The target is Fumarase D from Enterobacterales: MSEKNEFAEGKVICNEIGGAVLEVLGHKREFSVKSLINVLQEAQQDGHNYGEEREKGMELAIKILQNFG

The starting antibody Fv, numbered sequentially along each chain, is: VH: QVQLQESGPGLVKPSETLSLTCTVSGYTNFSLFWWGWIRQPPGKGLEWIGSIDGSRNTYYNPSLKTRVTISVDTSKNQFSLKLSSVTAADTAVYYCARGQQLVTLDPSIQTVVFFIWGQGTMVTVSS VL: QSALTQPPSASGSPGQSVTISCTGTSSDLGRNSLVSWYQQHPGKAPKLMIYEDSTRLSGVPDRFSGSKSGNTASLTVSGLQAEDEADYYCSSTLSGLVIVFGGGTKLTVL

Modelled complex:
């Protein structure tokens, strides 16, 4: 895989995790890996069209977070 | 906004095959989700019929599995249910639903949950 | 396969709390199972309220809470309102990704 694709993929993953952190801090008191996964999974299931890039980023972010739980 | 709509004949004769289609509108990636069929006889509770996952693996209620086939046609944004050899006991409202096997922190724990449901369609099995 | 047993009905007055139980009948329901709860108003499709025993879906009011102890899950509705009158179903995932629903509980708001 190209170095450019890995770097772009990493940026999307960070954006999704960062957004989930902000959501948890803004709406929930408990901060945990489970809470971040829940936020991302609910976004996947809310019926909104996020586009392929964001949907893939959410998927990859969840996989990474699962490894730290 | 993703929406699911069931379609198919409302009346099916005994011993024939009940065939339903769920049309998915709005943007979705079939490979990311679980696709299920659930039914509800009049005045009764919910009964899961079966599901198909993003890799096209099928999972069926053991009490029905010899009669059930679930399939996906991604080119039409549809997934389908066929239930063979129907009787009056198969009279019910049939729902299609989108869900997911949730990611848990303990990989030995499996849970599937349905987040988006169709409106349901009534199917009557009668001579 | 285990069956999930719910009381067929429950009731309470506006402002009160009601708890609906969901009990497994086999050893497969317990700490290795997660329970979800669906609400169904008459003539409507079910709607997910709670998943993973106690996690409220975003947008579900705080007065809905879920818990599980041993082989029994509970949905508690506090501060009952007229719109809470509905059928409630528990659901769990068994071995082989077999999905089961409880028999349902009709909640009446008096």
């Amino acid at each position: 895989m190209s170095e450019k694709n890995e770097f772009a993929e990493g940026k999307v993953i960070c954006n999704e995790i960062g957004g989930a952190v902000l959501e948890v801090l803004g709406h929930k008191r408990e901060f945990s890996v489970k809470s971040l996964i829940n936020v991302l999974q609910e976004a996947q299931q809310d019926g909104h069209n996020y586009g392929e890039e964001r949907e893939k980023g959410m998927e990859l972010a969840i996989k990474i977070l699962q490894n730290f739980g | 906004q993703v929406q699911l709509q069931e379609s198919g004949p409302g009346l099916v004769k005994p011993s024939e095959t009940l065939s339903l289609t769920c049309t998915v509108s709005g943007y979705t990636n079939f490979s990311l989700f679980w696709w299920g069929w659930i039914r509800q006889p009049p005045g009764k509770g919910l009964e899961w019929i079966g599901s198909i996952d993003g890799s096209r693996n099928t999972y069926y209620n053991p009490s029905l599995k010899t009669r059930v086939t679930i399939s996906v046609d991604t080119s039409k944004n549809q997934f389908s249910l066929k239930l063979s050899s129907v009787t009056a006991a198969d009279t019910a409202v049939y729902y299609c639903a989108r869900g997911q096997q949730l990611v848990t922190l303990d990989p030995s724990i499996q849970t599937v949950v349905f987040f988006i449901w169709g409106q349901g369609t009534m199917v009557t099995v009668s001579s | 396969q285990s069956a999930l047993t719910q009381p067929p009905s429950a009731s309470g007055s506006p402002g009160q709390s009601v708890t609906i139980s969901c009990t497994g009948t086999s050893s497969d329901l317990g700490r290795n199972s997660l329970v979800s709860w669906y609400q169904q108003h008459p003539g409507k499709a079910p709607k997910l309220m709670i998943y993973e025993d106690s996690t409220r879906l975003s947008g579900v009011p705080d007065r809905f809470s879920g818990s599980k102890s041993g082989n029994t899950a509970s949905l508690t509705v506090s501060g009952l309102q007229a719109e809470d009158e509905a059928d409630y179903y528990c659901s769990s995932t068994l071995s082989g990704l077999v999905i089961v629903f409880g028999g349902g509980t009709k909640l009446t708001v008096l």

All structures and outcomes here come from prediction, not from laboratory measurement.

Round 1 tests heavy-chain Y27K+F33R+V103H, for which predicted binding to the target is lower. In the reference, the starting design, Tyr27 lies against target Asn49 and Glu55, Phe33 against target Gln44 and Gln45, and Val103 among target Ile37, Gln41, Ile62 and Gln66. The variant cannot be placed reliably. Making all these side chains more polar may sacrifice close packing, but their effects cannot be separated.

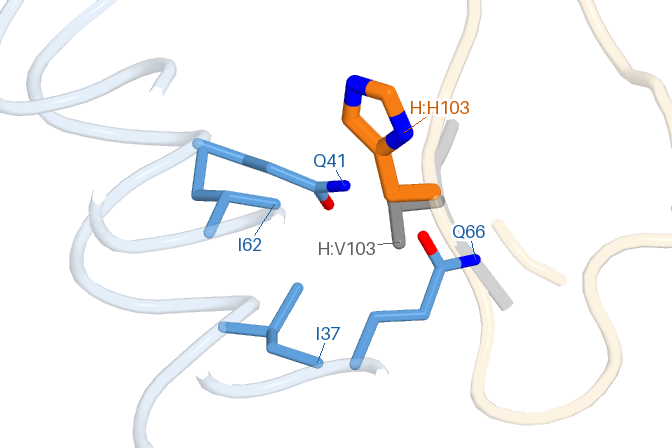
Heavy-chain V103H near target Ile37, Gln41, Ile62 and Gln66, with the old side chain gray, the new one orange and the target blue. The close-ups each come from a single predicted structure, whose polar contacts are dashed; a bond that most other predictions lack is treated as absent in the text.

In round 2, the heavy-chain F115T+I116Q variant is predicted to bind less strongly. Phe115 rests on target Gln45, while Ile116 only grazes target Gln45 and Gly47. The new pose is uncertain, though losing the ring plausibly leaves Gln45 less well covered.

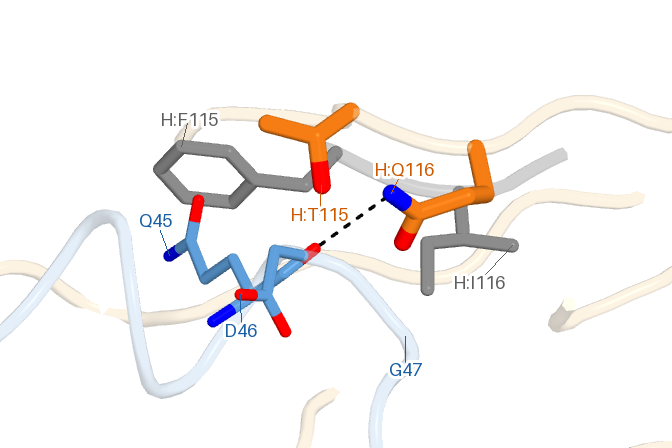
Heavy-chain F115T+I116Q beside target Gln45, Asp46 and Gly47.

The thing to know about round 3's heavy-chain L32R+Q101E is that it is predicted to strengthen the interaction. Leu32 in CDR-H1 merely leans on target Glu59, whereas Arg32 forms salt bridges with target Glu55 and Glu59 and hydrogen-bonds to the Glu55 backbone. Position 101 goes from brushing target Gln41 to having no stable contact. Matching a positive charge to an acidic patch is the likelier explanation, although neither mutation is tested alone. This variant becomes the reference.

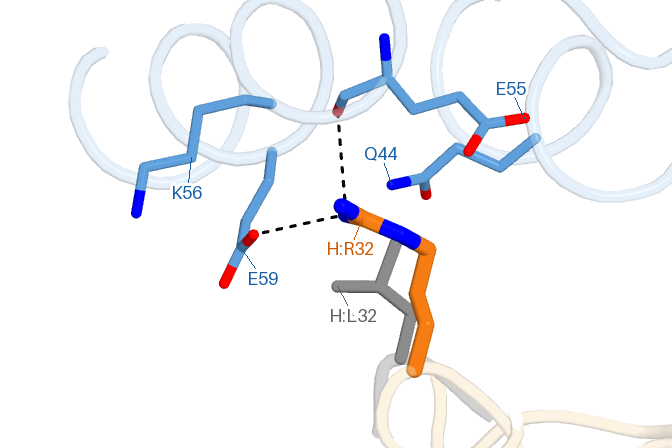
Heavy-chain L32R with target Gln44, Glu55, Lys56 and Glu59.

With heavy-chain Y27L installed in round 4, the antibody is expected to be an equivalent binder. Leu27 gives up the tyrosine's contacts with target Asn49 and Glu55, but heavy-chain Thr28 now touches the first and hydrogen-bonds to the second. The neighbor seems to compensate, and the reference keeps Tyr27.

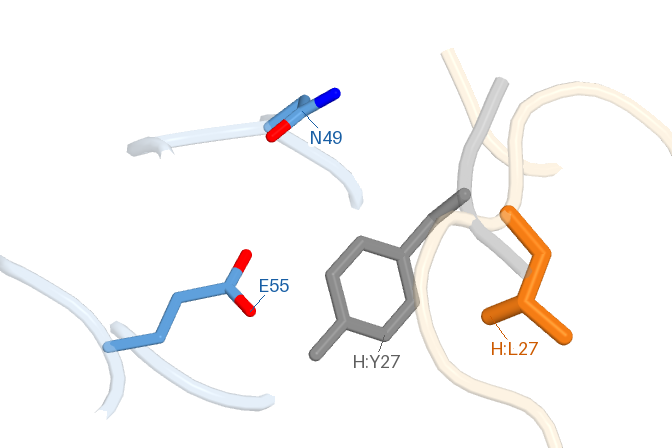
Heavy-chain Y27L near target Asn49 and Glu55.

For round 5's heavy-chain Y27R+R32A and light-chain S58V, predicted binding is much lower. Alanine cannot make Arg32's salt bridges to target Glu55 and Glu59, which is the most obvious cost. Tyr27's packing and Ser58's backbone hydrogen bond to target Glu42 are also at stake, and no dependable pose emerges to show what survives.

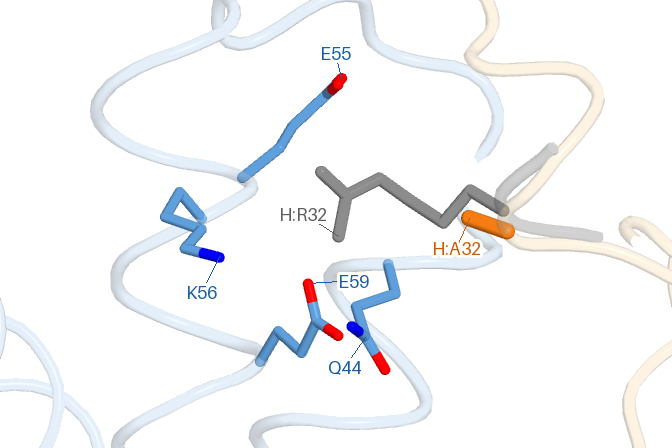
Heavy-chain R32A, overlaid on the reference pose, with target Gln44, Glu55, Lys56 and Glu59.

In round 6, the heavy-chain G26R+L105I+F115Y variant is expected to bind far less strongly. In the reference, Gly26 skims target Asn49, Leu105 meets target Lys34 and Gly69, and Phe115 covers target Gln45. Even a shifted branch or an added hydroxyl can upset a close fit, but the modelled complex is too uncertain to single out a cause.

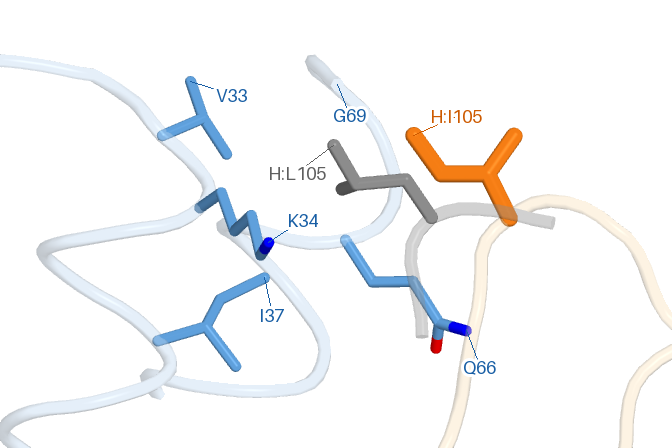
Heavy-chain L105I, overlaid on the reference pose, with target Val33, Lys34, Ile37, Gln66 and Gly69.

Round 7 combines heavy-chain Y27K+L102F with light-chain T55V, and the predicted effect is a weaker interaction. Leu102 sits against target Gln41, and Thr55 lies at the fringe of target Lys34, Asn38 and Glu42. The variant has no trustworthy pose. Lysine replaces Tyr27 in round 1 as well, so it is a suspect, though never tested alone.

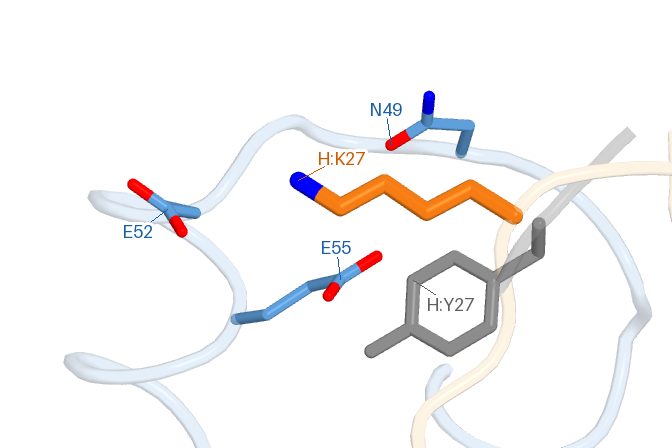
Heavy-chain Y27K near target Asn49, Glu52 and Glu55.

With heavy-chain L102M+L105F and light-chain R31G installed in round 8, the antibody is expected to be a superior binder. Phe105 in CDR-H3 keeps the leucine's contacts with target Lys34 and Gly69 and extends to target Val33, Ile37 and Gln66. Met102 stays against target Gln41, which gains a hydrogen bond from the heavy-chain Glu101 backbone. Light-chain position 31 has no lasting contact either way. A broad ring covering nonpolar surface is the most plausible gain, and all three mutations enter the reference.

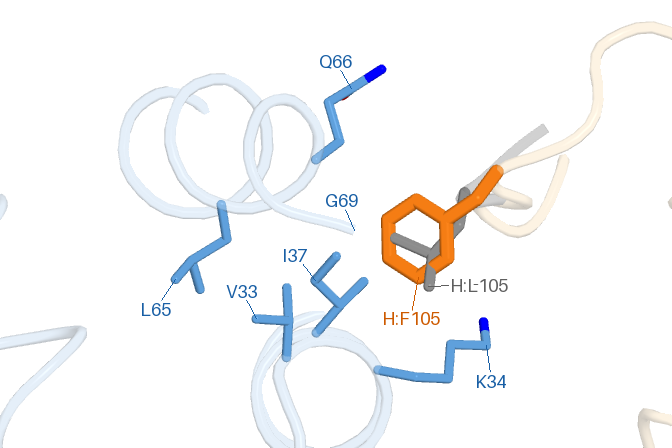
Heavy-chain L105F with target Val33, Lys34, Ile37, Leu65, Gln66 and Gly69.

For round 9's heavy-chain R98G+I116F and light-chain S58A, computed binding is much lower. Glycine removes the Arg98 side chain, which hydrogen-bonds to target Gln45 and the Gln44 backbone, and it may also loosen the base of CDR-H3. Ile116 is peripheral, and Ser58 bonds to target Glu42 through its backbone. Without a reliable pose, the cause stays open.

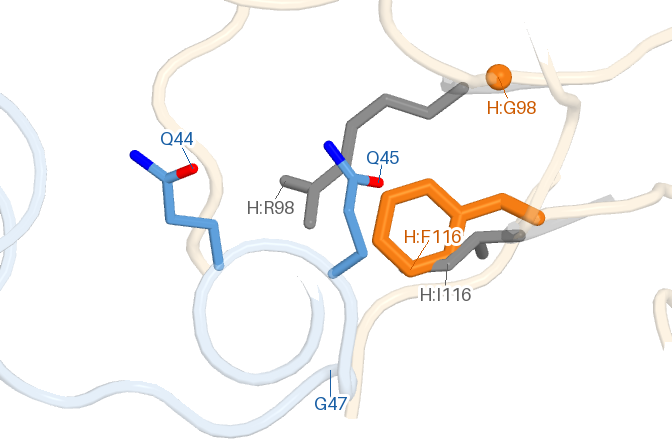
Heavy-chain R98G+I116F beside target Gln44, Gln45 and Gly47.

In round 10, the heavy-chain R32T+E101Y+F115R variant is predicted to bind far less strongly. Threonine is too short and lacks the charge to replace Arg32, now paired with target Glu52 and Glu59. Glu101's backbone bond to target Gln41 and Phe115's contact with target Gln45 may suffer too. The pose is unresolved, but the result echoes the loss of Arg32 in round 5.

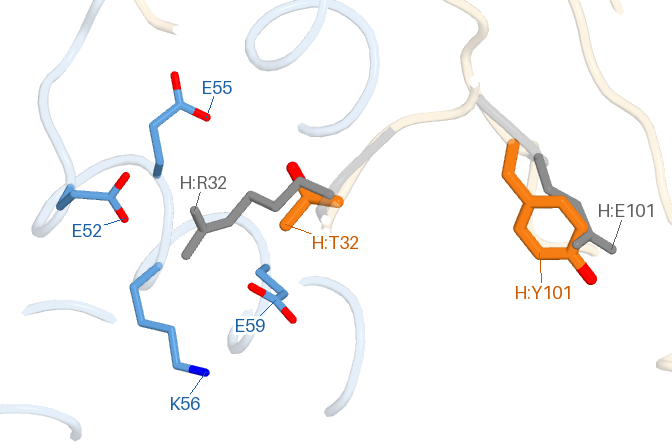
Heavy-chain R32T+E101Y, overlaid on the reference pose, with target Glu52, Glu55, Lys56 and Glu59.

The thing to know about round 11's heavy-chain G26H is that it strengthens the modelled interaction. Glycine and histidine make the same backbone hydrogen bond to target Asn49, so the contacts do not explain the gain. Histidine may restrict a flexible stretch of backbone. It joins the reference.

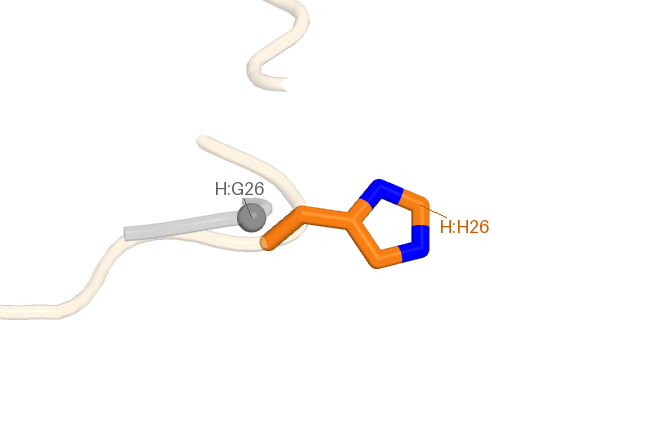
Heavy-chain G26H, with no target residue near enough to draw.

With light-chain L29I installed in round 12, the antibody is predicted to be an equivalent binder. Neither side chain engages the target consistently, so a neutral result is unsurprising. The reference is unchanged.

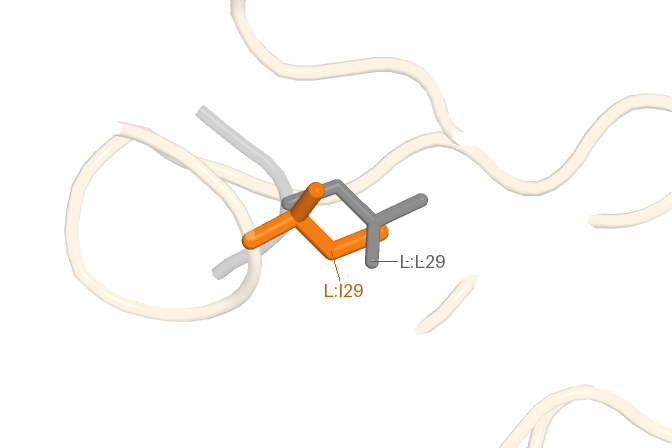
Light-chain L29I, with no target residue near enough to draw.

For round 13's heavy-chain G99D, predicted binding is much lower. Gly99 hydrogen-bonds through its backbone to target Gln45, and the aspartate variant finds no convincing pose. This mutation stands alone, so the loss belongs to it. A charged side chain may crowd this close approach or distort the loop.

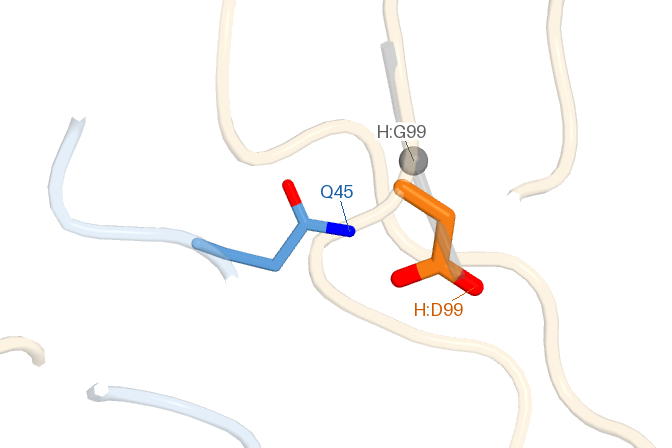
Heavy-chain G99D, overlaid on the reference pose, beside target Gln45.

In round 14, the variant with heavy-chain F33H+Q100A and light-chain T55V is predicted to bind more strongly. His33 trades phenylalanine's packing against target Gln44 and Gln45 for a hydrogen bond to Gln45. Ala100 still touches Gln45 but gives up glutamine's hydrogen bonds to both residues and its contact with target Gln41. Val55 remains marginal, while heavy-chain His26 and Arg98 lose their hydrogen bonds to the target. One well-placed polar partner in a less crowded site may outweigh these losses, though the contacts do not settle it. All three mutations are carried forward.

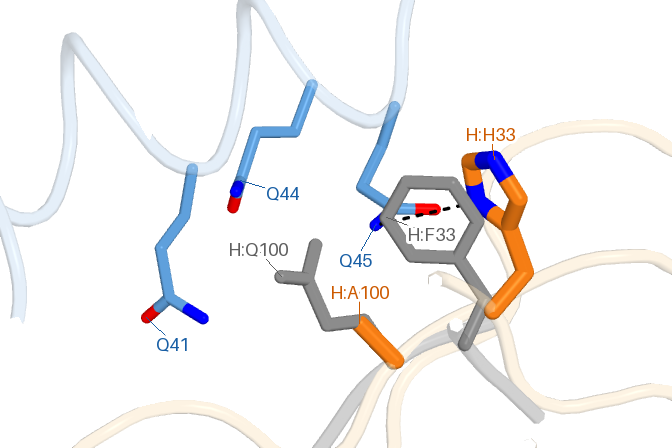
Heavy-chain F33H+Q100A with target Gln41, Gln44 and Gln45.

Round 15's heavy-chain V103W is predicted to weaken the interaction. Tryptophan keeps valine's backbone hydrogen bonds to target Lys34 and Gln41 and still touches target Ile37 and Gln66, but its packing shifts from Gln41 to Lys34. Heavy-chain Phe105 loses its own hold on Ile37 and Gln66, suggesting that the two rings compete for one surface. An added salt bridge from heavy-chain Arg32 to target Glu55 does not rescue the variant.

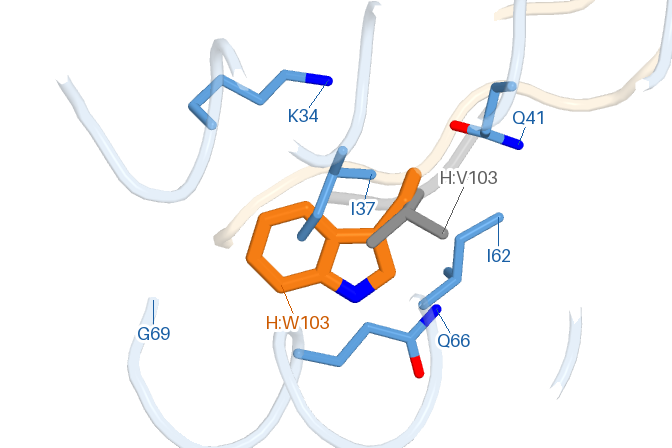
Heavy-chain V103W with target Lys34, Ile37, Gln41, Ile62, Gln66 and Gly69.

With heavy-chain H33T+A100Y+F115T installed in round 16, the antibody is expected to be a far inferior binder. Thr33 loses the hydrogen bond to target Gln45, although Thr115 still touches that residue and Tyr100 adds a bond to target Gln44. Heavy-chain Phe30 now meets target Gln44, Glu55 and Glu59, while heavy-chain Arg32 loses its salt bridges to target Glu52 and Glu59. The new contacts appear to be a poor exchange for those charge pairs.

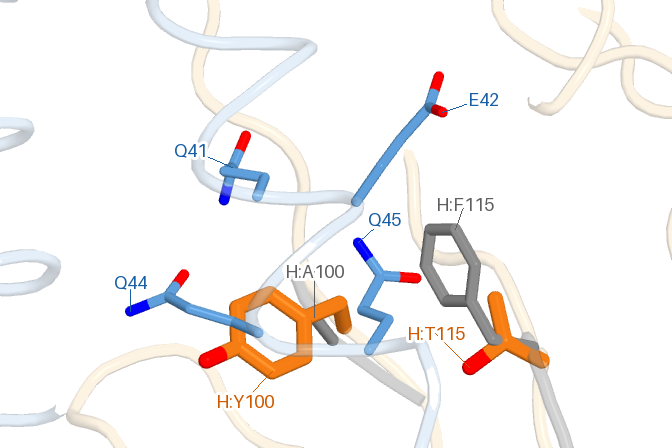
Heavy-chain A100Y+F115T with target Gln41, Glu42, Gln44 and Gln45.

For round 17's heavy-chain Y27H+R98Y and light-chain L57F, computed binding is much lower. Tyr27 and Arg98 touch the target only lightly in this reference, whereas Leu57 rests against target Glu42. Rings at 98 or 57 might disturb the local shape, but the variant's placement is too doubtful to tell.

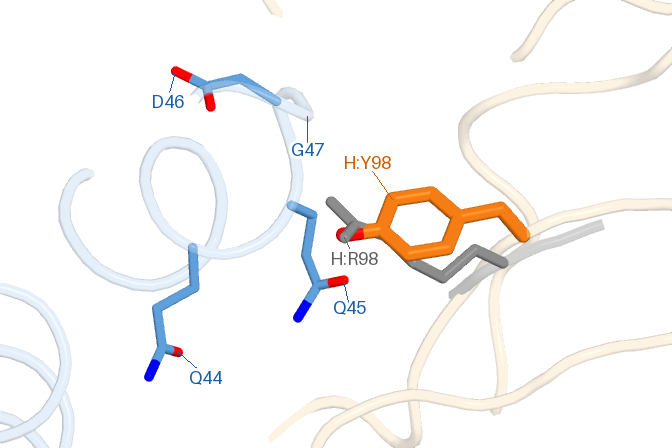
Heavy-chain R98Y beside target Gln44, Gln45, Asp46 and Gly47.

In round 18, the heavy-chain Y27F variant is expected to bind about as strongly as the reference. Tyrosine grazes target Asn49 and Glu52, phenylalanine grazes only Asn49, and heavy-chain Arg32 adds a salt bridge to target Glu55. The hydroxyl seems dispensable, and the reference stands.

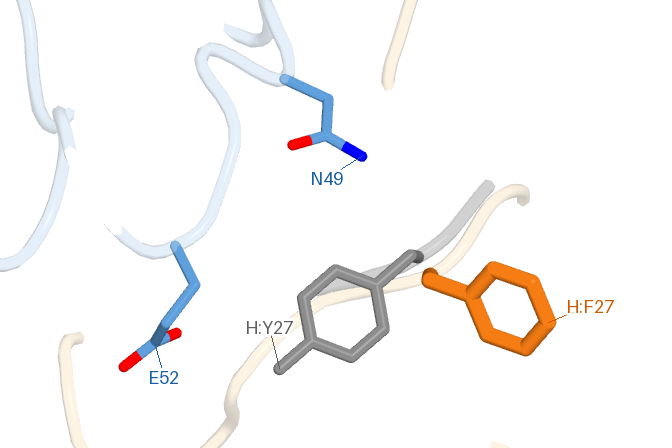
Heavy-chain Y27F near target Asn49 and Glu52.

The best design is the round 14 variant, carrying heavy-chain G26H+L32R+F33H+Q100A+Q101E+L102M+L105F and light-chain R31G+T55V. It has a confidently modelled interface and is predicted to bind far better than the start.

Its sequence is: VH: QVQLQESGPGLVKPSETLSLTCTVSHYTNFSRHWWGWIRQPPGKGLEWIGSIDGSRNTYYNPSLKTRVTISVDTSKNQFSLKLSSVTAADTAVYYCARGAEMVTFDPSIQTVVFFIWGQGTMVTVSS VL: QSALTQPPSASGSPGQSVTISCTGTSSDLGGNSLVSWYQQHPGKAPKLMIYEDSVRLSGVPDRFSGSKSGNTASLTVSGLQAEDEADYYCSSTLSGLVIVFGGGTKLTVL

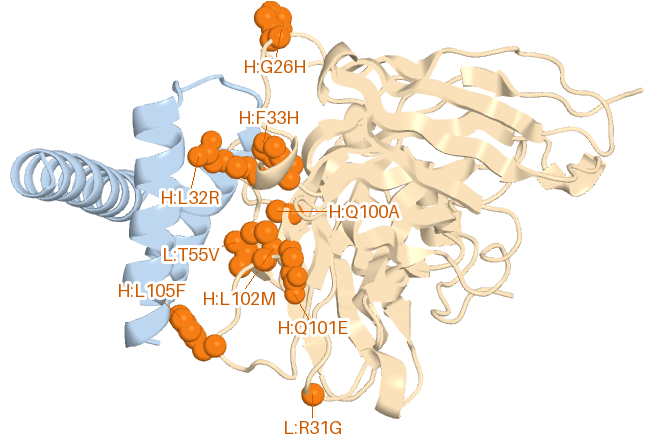
The final complex, with the target pale blue, the binder pale orange and the side chains that differ from the start as orange spheres.

The predictions favor a long, positive side chain at heavy-chain 32, facing target Glu52, Glu55 and Glu59. For the surface around target Ile37 and Gln66, they favor compact heavy-chain Val103 beside aromatic Phe105, with Met102 against target Gln41. Around target Gln45, they favor hydrogen-bonding His33, small Gly99 and Ala100, and the ring of Phe115, all on the heavy chain. Of these positions, only 99 and 103 are tested singly.

The best model also retains heavy-chain Val2 at target Gly47, light-chain Glu52 paired with target Lys34, and light-chain Tyr51, Leu57 and Ser58 around target Glu42. On the heavy chain, histidine is preferred to glycine at 26, and position 27 tolerates leucine or phenylalanine. The predictions argue against aspartate at heavy-chain 99 and tryptophan at 103 and, less directly, against positive charge at 27 or replacing Arg32, Arg98 or Phe115.